The target is CWC39_03100, a UPF0102 protein from Corynebacterium. Its site combines an arginine-rich helix, neighboring strands and loops, and the tryptophan that ends the chain.

Target sequence: MGDTRETGRRGETQARHYLEQRGYAVLGQNWHSRFGELDLIARSAAGMVVFVEVKSRASQWAGGGLAAVTAAKLRKMRLAAALWLRENPAEGERDVRFDVIDVGPDGVRHHVEGVW

The binder is an antibody Fv, starting as: VH: QVQLVQSGAEVKKPGSSVKVSCKASGYIDPNLYISWVRQAPGQGLEYLGIISISDGSTNYNEKFKGRVTITADKSTSTAYMELSSLRSEDTAVYYCARLDILWPLSDELFDVWGQGTMVTVSS VL: DVVMTQSPLSLPVTLGQPASISCRSSQSLFYEEFGNFLYWFQQRPGQSPRRLIYKGSNRDSGVPDRFSGSGSGTDFTLKISRVEAEDVGVYYCMQGLELPFTFGQGTKLEIK

Backbone model:
């Protein structure tokens, strides 16, 4: 029970470090809204605002860990992102992207840029 | 203010592929996205997929995944839709329409449409 | 996928009379923060679709005020207060809540 939450925190920490090493500036982490939580919110080196879903081994078993985020999850992420941008209007003029980062025991396994 | 202009009509044989273009002009927001929608003769509208002009990321309707490929040329603000392994039931008018990825906040969801491209698949 | 169901599918109307088109979604399209993710389109013969109404009830610029959208959640209505000859065509509702975007079957409006 506690291992699932602890594993999620470690995965998010690993994903954050992965992004920072690649020139992203993390703007938020575990941002809560009524539509759900945004795991990571970052600005890319190119200035794009990126909303990241972090998947760990404990949170996903769907044949390979690269399974597409479901339509329902993407809807929740988009609505949550819209709320975040309303609260951060300066960032709302930037291009926006949704990503998935898949984290294994040894770190980030896959970073899928641009999911819908 | 934004206009979408599509390539001309095409006649194709079954088993071949077709590539339709959609060029955006006028004021182009940095969040410009192009969706493709088709309409078979006498039938309704059907969503095919979407592309970000800026980064090329795509989403496809699962019904067409594997046969539809959507690409973009950022320098010309042009999206392309390619449909492969054509069948007679792919005969339709293919439309592009614009949206903003932040459509929950903006009102830019299919508010501008291209003129349509007729694709006829016949042996 | 969200299923959109329109009725009627065929709507013959006398010029100058009102018309009403119903659209029902398989799940609620209403969110307090954003409104209703329901959109209405008109397709005149031989033309591309044209958006008439966004977010359930907001009329687009240039759309005559005889067109109005109402409803919330799962049940929506497009009304034309007095049908004119140029209103002939097919009307579609669409949900814009989640991908894939889905349309109703269409309602063909004809002058009788």
């Amino acid at each position: 029970m506690g291992d699932t939450r602890e594993t999620g925190r470690r995965g998010e920490t690993q994903a954050r470090h992965y992004l920072e090493q690649r020139g992203y500036a993390v703007l938020g982490q575990n941002w809560h809204s009524r539509f759900g939580e945004l795991d990571l919110i970052a600005r890319s080196a190119a200035g794009m605002v990126v909303f990241v879903e972090v998947k760990s081994r404990a949170s996903q078993w769907a044949g390979g860990g690269l399974a597409a985020v479901t339509a329902a999850k993407l809807r929740k992420m988009r609505l949550a992102a819209a709320l975040w941008l309303r609260e951060n209007p300066a960032e709302g003029e930037r291009d926006v992207r949704f990503d998935v980062i898949d984290v294994g025991p040894d770190g980030v396994r896959h970073h899928v840029e641009g999911v819908w | 203010q934004v206009q979408l202009v599509q390539s001309g009509a095409e006649v194709k044989k079954p088993g071949s592929s077709v590539k339709v273009s959609c060029k955006a002009s006028g004021y182009i927001d940095p969040n410009l996205y192009i969706s493709w929608v088709r309409q078979a003769p006498g039938q309704g509208l059907e969503y095919l997929g979407i592309i970000s002009i800026s980064d090329g990321s795509t989403n496809y309707n699962e019904k067409f995944k594997g046969r539809v490929t959507i690409t973009a040329d950022k320098s010309t603000s042009t999206a392309y839709m390619e449909l492969s392994s054509l069948r007679s039931e792919d005969t339709a008018v293919y439309y592009c329409a614009r949206l903003d990825i932040l459509w929950p906040l903006s009102d830019e969801l299919f508010d501008v449409w291209g003129q349509g491209t007729m694709v006829t698949v016949s042996s | 996928d969200v299923v959109m169901t329109q009725s009627p599918l065929s709507l013959p109307v006398t010029l100058g009379q009102p018309a009403s088109i119903s659209c029902r979604s398989s799940q609620s399209l209403f969110y307090e923060e954003f409104g209703n993710f329901l959109y209405w389109f008109q397709q005149r013969p031989g033309q591309s679709p044209r958006r008439l109404i966004y977010k359930g009830s907001n009329r687009d610029s240039g759309v005559p005020d005889r067109f109005s959208g109402s409803g919330s959640g799962t049940d929506f209505t497009l009304k034309i207060s007095r049908v004119e000859a140029e209103d002939v065509g097919v009307y579609y509702c669409m949900q814009g809540l989640e991908l894939p975007f889905t349309f109703g079957q269409g309602t063909k409006l004809e002058i009788k």

All structures and outcomes here are computed, so every effect on binding is a prediction, not a measurement. Numbering runs sequentially along each chain. Binder residues are marked heavy or light, and unmarked residues belong to the target.

## Candidate 1: Two aromatic edits

Heavy Y33W with light E33F is predicted to make a far poorer binder than the start. Heavy W33 still rests against W116 but loses tyrosine's hydrogen bond to the V96 backbone. Light F33 touches R34 but cannot form glutamate's salt bridge, although light E32 picks one up. Either loss could matter.

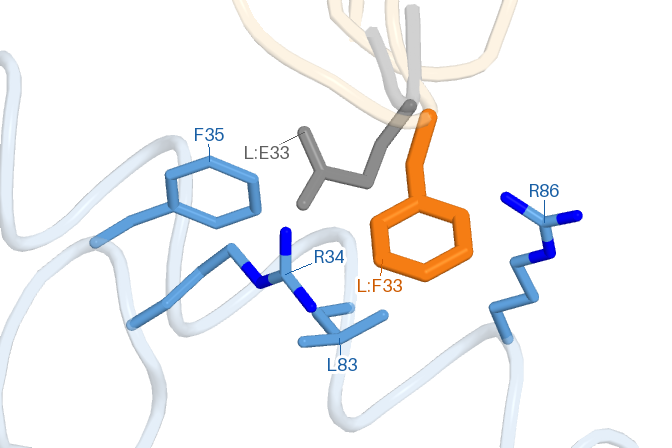
Light E33F, with the old side chain gray, the new one orange, and target R34, F35, L83 and R86 blue. In every panel, a dashed line is a polar contact in that particular model; some don't hold up in repeat predictions, and the text doesn't count them.

## Candidate 2: Three leucines

With heavy L102D/L105Y and light L97H, recognition is expected to deteriorate sharply. The heavy leucines cover A82, L85 and V96, while light L97 lies against R75. More polar side chains may suit these spots poorly, but the variant cannot be placed reliably enough to tell.

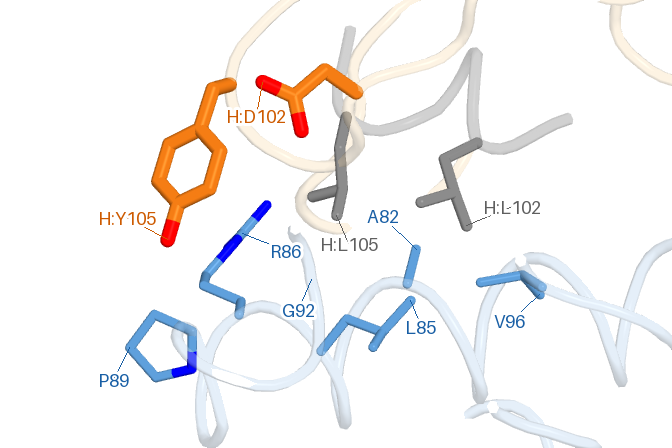
Heavy L102D/L105Y overlaid on the earlier pose, near target A82, L85 and V96.

## Candidate 3: Light-chain glutamates

Light E33Y/E98A/L99W appears highly detrimental to predicted binding. The edits remove salt-bridge partners for R34 and R75 and enlarge a residue touching W116. The lost charges are a plausible cause, though the new pose is uncertain.

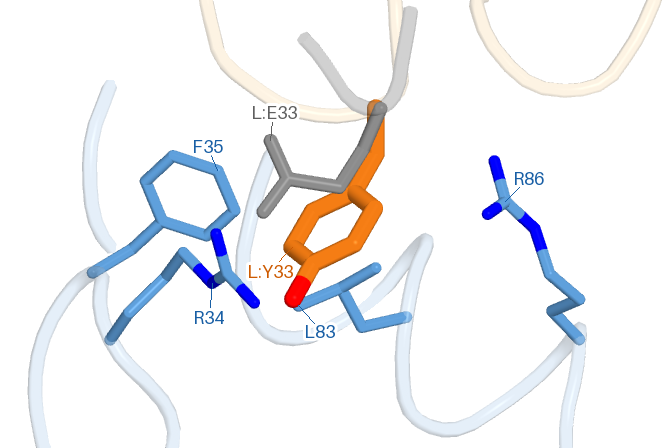
Light E33Y overlaid on the earlier pose, near target R34, F35, L83 and R86.

## Candidate 4: Around the terminal tryptophan

Under heavy S57T/N59R and light L99I, modeled binding is about the same, so the start remains the best design so far. Heavy T57 keeps a hydroxyl and its hydrogen bond to W116, and heavy R59 still leans on that residue. Light I99 only grazes it.

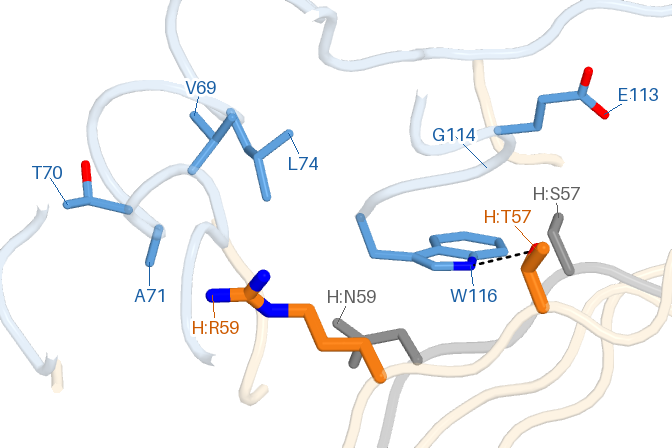
Heavy S57T/N59R near target A71, G114 and W116.

## Candidate 5: A proline and two acids

When heavy D29S/P104V and light E33D are modeled, the complex is stabilized, and all three carry forward. Heavy V104 keeps proline's contact with L79 but leaves R78. Light D33 gives up glutamate's packing and forms salt bridges with both R34 and R86. Heavy position 29 has no steady contact before or after. The extra charge pairing may help, but no edit is isolated.

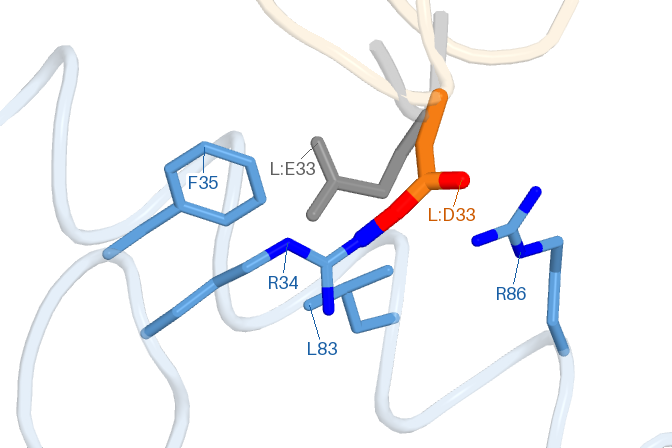
Light E33D near target R34, F35, L83 and R86.

## Candidate 6: Branched side chains

Given heavy N31V and light F34I, the candidate is expected to roughly equal the best design so far. Heavy V31 trades a hydrogen bond to the V96 backbone for contact with D95. Light I34 keeps F35 but loses the ring's reach to L79, A82 and L83. The contacts don't explain why this costs so little.

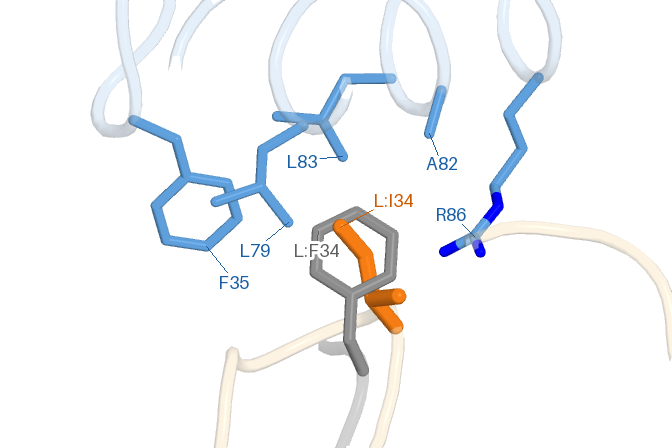
Light F34I near target F35, L79, A82 and L83.

## Candidate 7: Lysine and proline

Heavy S54K with light L99P is predicted to make a better binder, and both edits stay. Heavy S54 hydrogen-bonds to D95, whereas lysine reaches the V96 backbone. Light P99 touches W116 as leucine does. A positive charge near acidic D95 may help, though proline could contribute too.

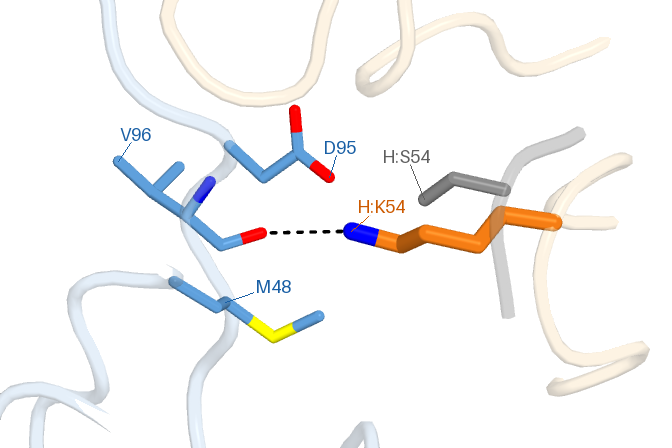
Heavy S54K near target M48, D95 and V96.

## Candidate 8: Moving a positive charge

With heavy N31R/K54S, recognition is expected to continue essentially unaltered. Both positions lose their hydrogen bonds to V96. Heavy S54 returns to D95, while heavy R31 bonds to the G92 and R94 backbones and lies along D95 and V96. Arginine may be standing in for the lost lysine.

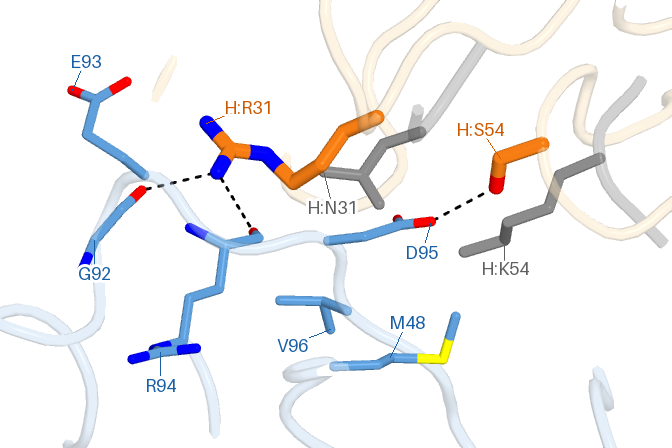
Heavy N31R/K54S near target G92, R94, D95 and V96.

## Candidate 9: A smaller ring, a longer acid

Heavy W103F with light D33E appears inconsequential for predicted binding. Heavy F103 meets R78 and W116 just as tryptophan does, suggesting that one ring suffices. Light E33 keeps the R34 salt bridge and engages R86 by charge in place of a backbone hydrogen bond.

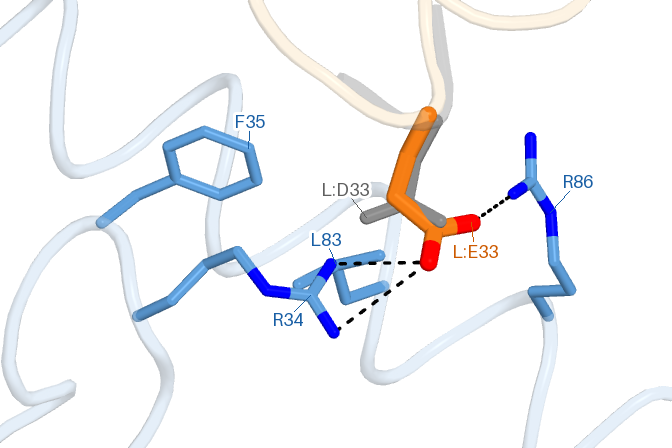
Light D33E near target R34, F35, L83 and R86.

## Candidate 10: Three neighbors of W116

Under heavy Y33L/I50K and light P99W, computed binding is largely unaffected. All three positions start in contact with W116. Heavy L33 lets go, heavy K50 keeps the contact, and light W99 adds a hydrogen bond to its backbone. Gains and losses may cancel.

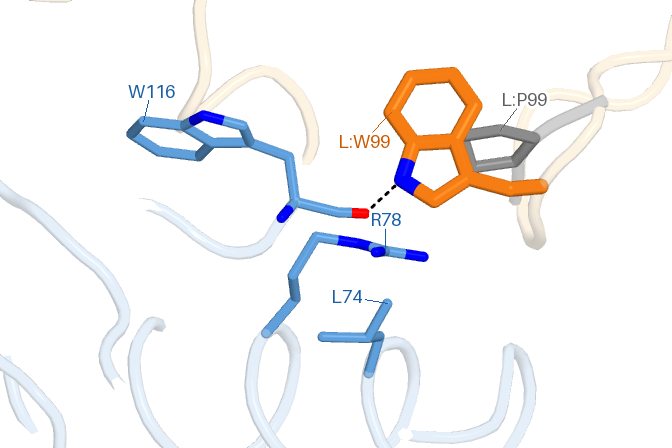
Light P99W near target L74, R78 and W116.

## Candidate 11: The first loop of each chain

When heavy P30S and light F37W are modeled, the complex is strongly destabilized. Heavy S30 replaces packing against D95 with a hydrogen bond, and light W37 still meets L79. Elsewhere, heavy K54 loses its bond to V96 and light P99 loses W116. A looser loop or a bulkier ring might shift the fit.

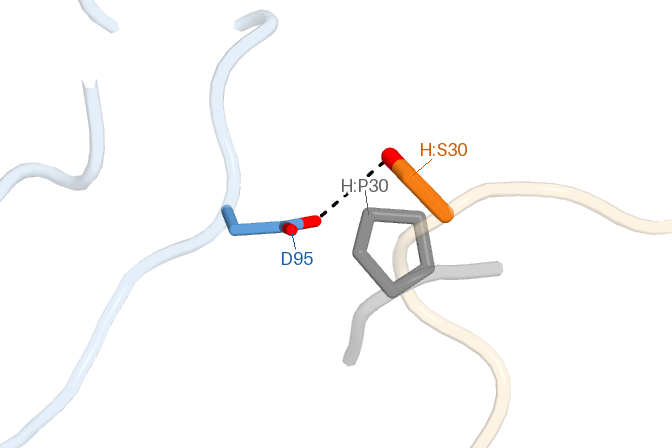
Heavy P30S beside target D95.

## Candidate 12: Relocating a tyrosine

Given heavy P30Y/Y33L, the candidate is expected to bind about as well as the best design so far. Heavy Y30 retains contact with D95 and heavy L33 with W116. Neither the proline nor the original tyrosine seems essential.

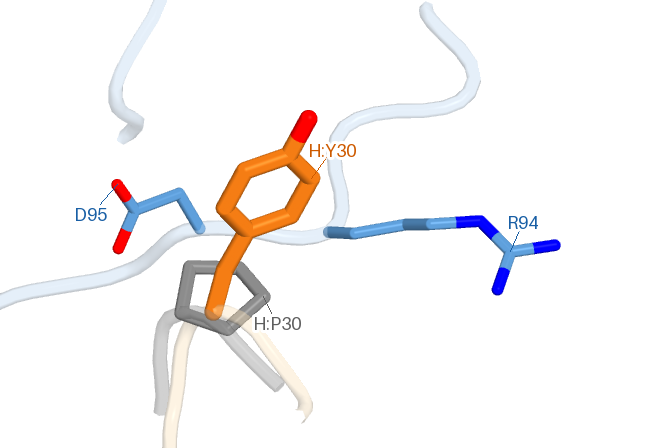
Heavy P30Y near target R94 and D95.

## Candidate 13: Position 33 in both chains

Heavy Y33A with light D33E is predicted to strengthen binding, and both edits carry forward. Heavy A33 still touches W116, and heavy S57 gains hydrogen bonds to it, while light P99 slips away. Light E33 adds an R86 salt bridge to the one with R34. Since light D33E brings no gain in candidate 9, alanine may help by making room around W116, but neither edit is tested alone.

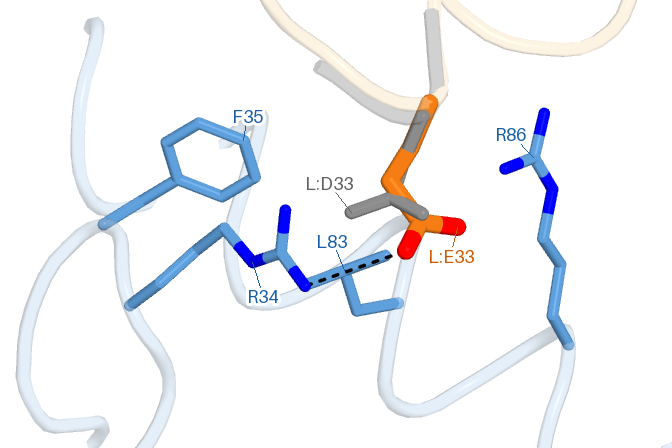
Light D33E beside target R34, F35, L83 and R86.

## Candidate 14: Hydrophobic swaps

With heavy S52W and light L97I/P99L, recognition is expected to deteriorate. Heavy W52 extends from W116 to R97, light I97 from R75 to L79, and light L99 sits closer to W116. However, heavy P30, N31 and K54 lose contacts with D95, V96 and M48, respectively. The large ring may be displacing its neighbors.

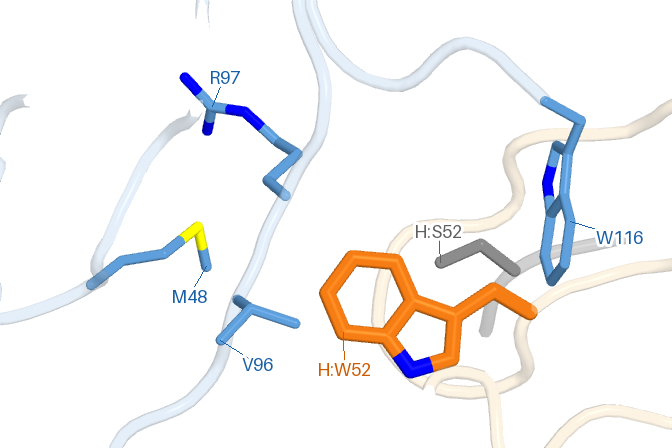
Heavy S52W near target M48, V96, R97 and W116.

## Candidate 15: Adjacent heavy-chain positions

Heavy P30A/N31R appears to make little difference to predicted binding. Heavy A30 stays against D95, and heavy R31 bonds to the backbone at G92 and R94 instead of R94 and V96. Heavy K54 loses its contacts, so arginine may again be compensating.

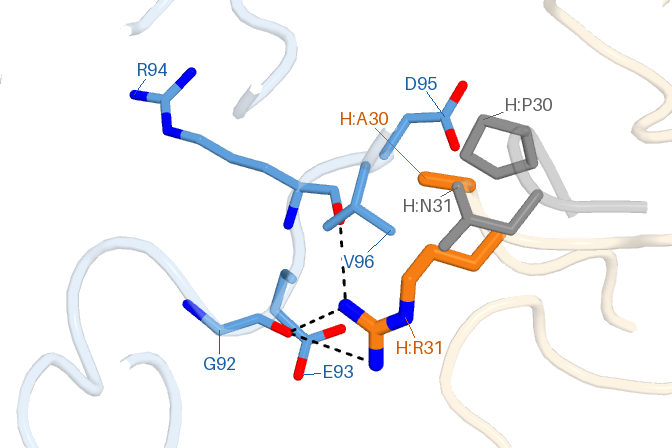
Heavy P30A/N31R near target G92, R94, D95 and V96.

## Candidate 16: Rearranging charges

Under heavy S52K/K54S and light Y31E, modeled binding is about the same. Heavy K52 leaves W116 and takes over the D95 salt bridge and V96 hydrogen bond from heavy K54, whose replacement hydrogen-bonds to D95. Light E31 keeps F35 and L79 and turns a hydrogen bond with R75 into a salt bridge. Much the same chemistry is delivered by different residues.

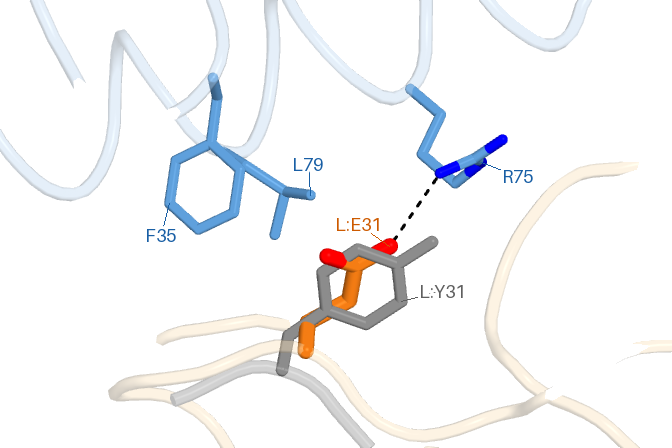
Light Y31E near target F35, R75 and L79.

## What this target wants

Candidate 13 is the best overall and is predicted to bind far better than the start. It carries heavy D29S/Y33A/S54K/P104V and light L99P, with light position 33 back at glutamate.

Final sequence: VH: QVQLVQSGAEVKKPGSSVKVSCKASGYISPNLAISWVRQAPGQGLEYLGIISIKDGSTNYNEKFKGRVTITADKSTSTAYMELSSLRSEDTAVYYCARLDILWVLSDELFDVWGQGTMVTVSS VL: DVVMTQSPLSLPVTLGQPASISCRSSQSLFYEEFGNFLYWFQQRPGQSPRRLIYKGSNRDSGVPDRFSGSGSGTDFTLKISRVEAEDVGVYYCMQGLEPPFTFGQGTKLEIK

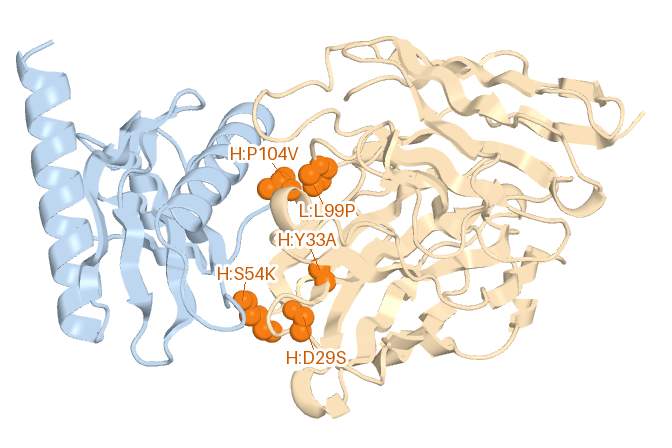
The final complex, with the target pale blue, the binder pale orange and side chains that differ from the start as orange spheres.

The predictions favor a hydrophobic center flanked by complementary charges. Heavy I101, L102 and L105 cover A82, L85, V96 and F98, while an aromatic at heavy 103 meets R78 and W116. Light Y31, F34 and F37 gather around L79.

On one flank, they favor acids facing the target's arginines: glutamate or aspartate at light 33 for R34 and R86, and light E98 for R75. On the other, they favor a positive hydrogen-bond donor near D95 and the adjoining backbone. Heavy K54 supplies it, and variants with heavy K52 or R31 fare similarly. Beside W116, the best design has a small side chain at heavy 33 and a hydroxyl at heavy 57.

The predictions argue against aromatics at light 33, polar replacements for the heavy 102 and 105 leucines, and tryptophan at heavy 33, heavy 52 or light 37. Each warning comes from combined edits, so companions such as heavy P30S or light L97H may share the blame.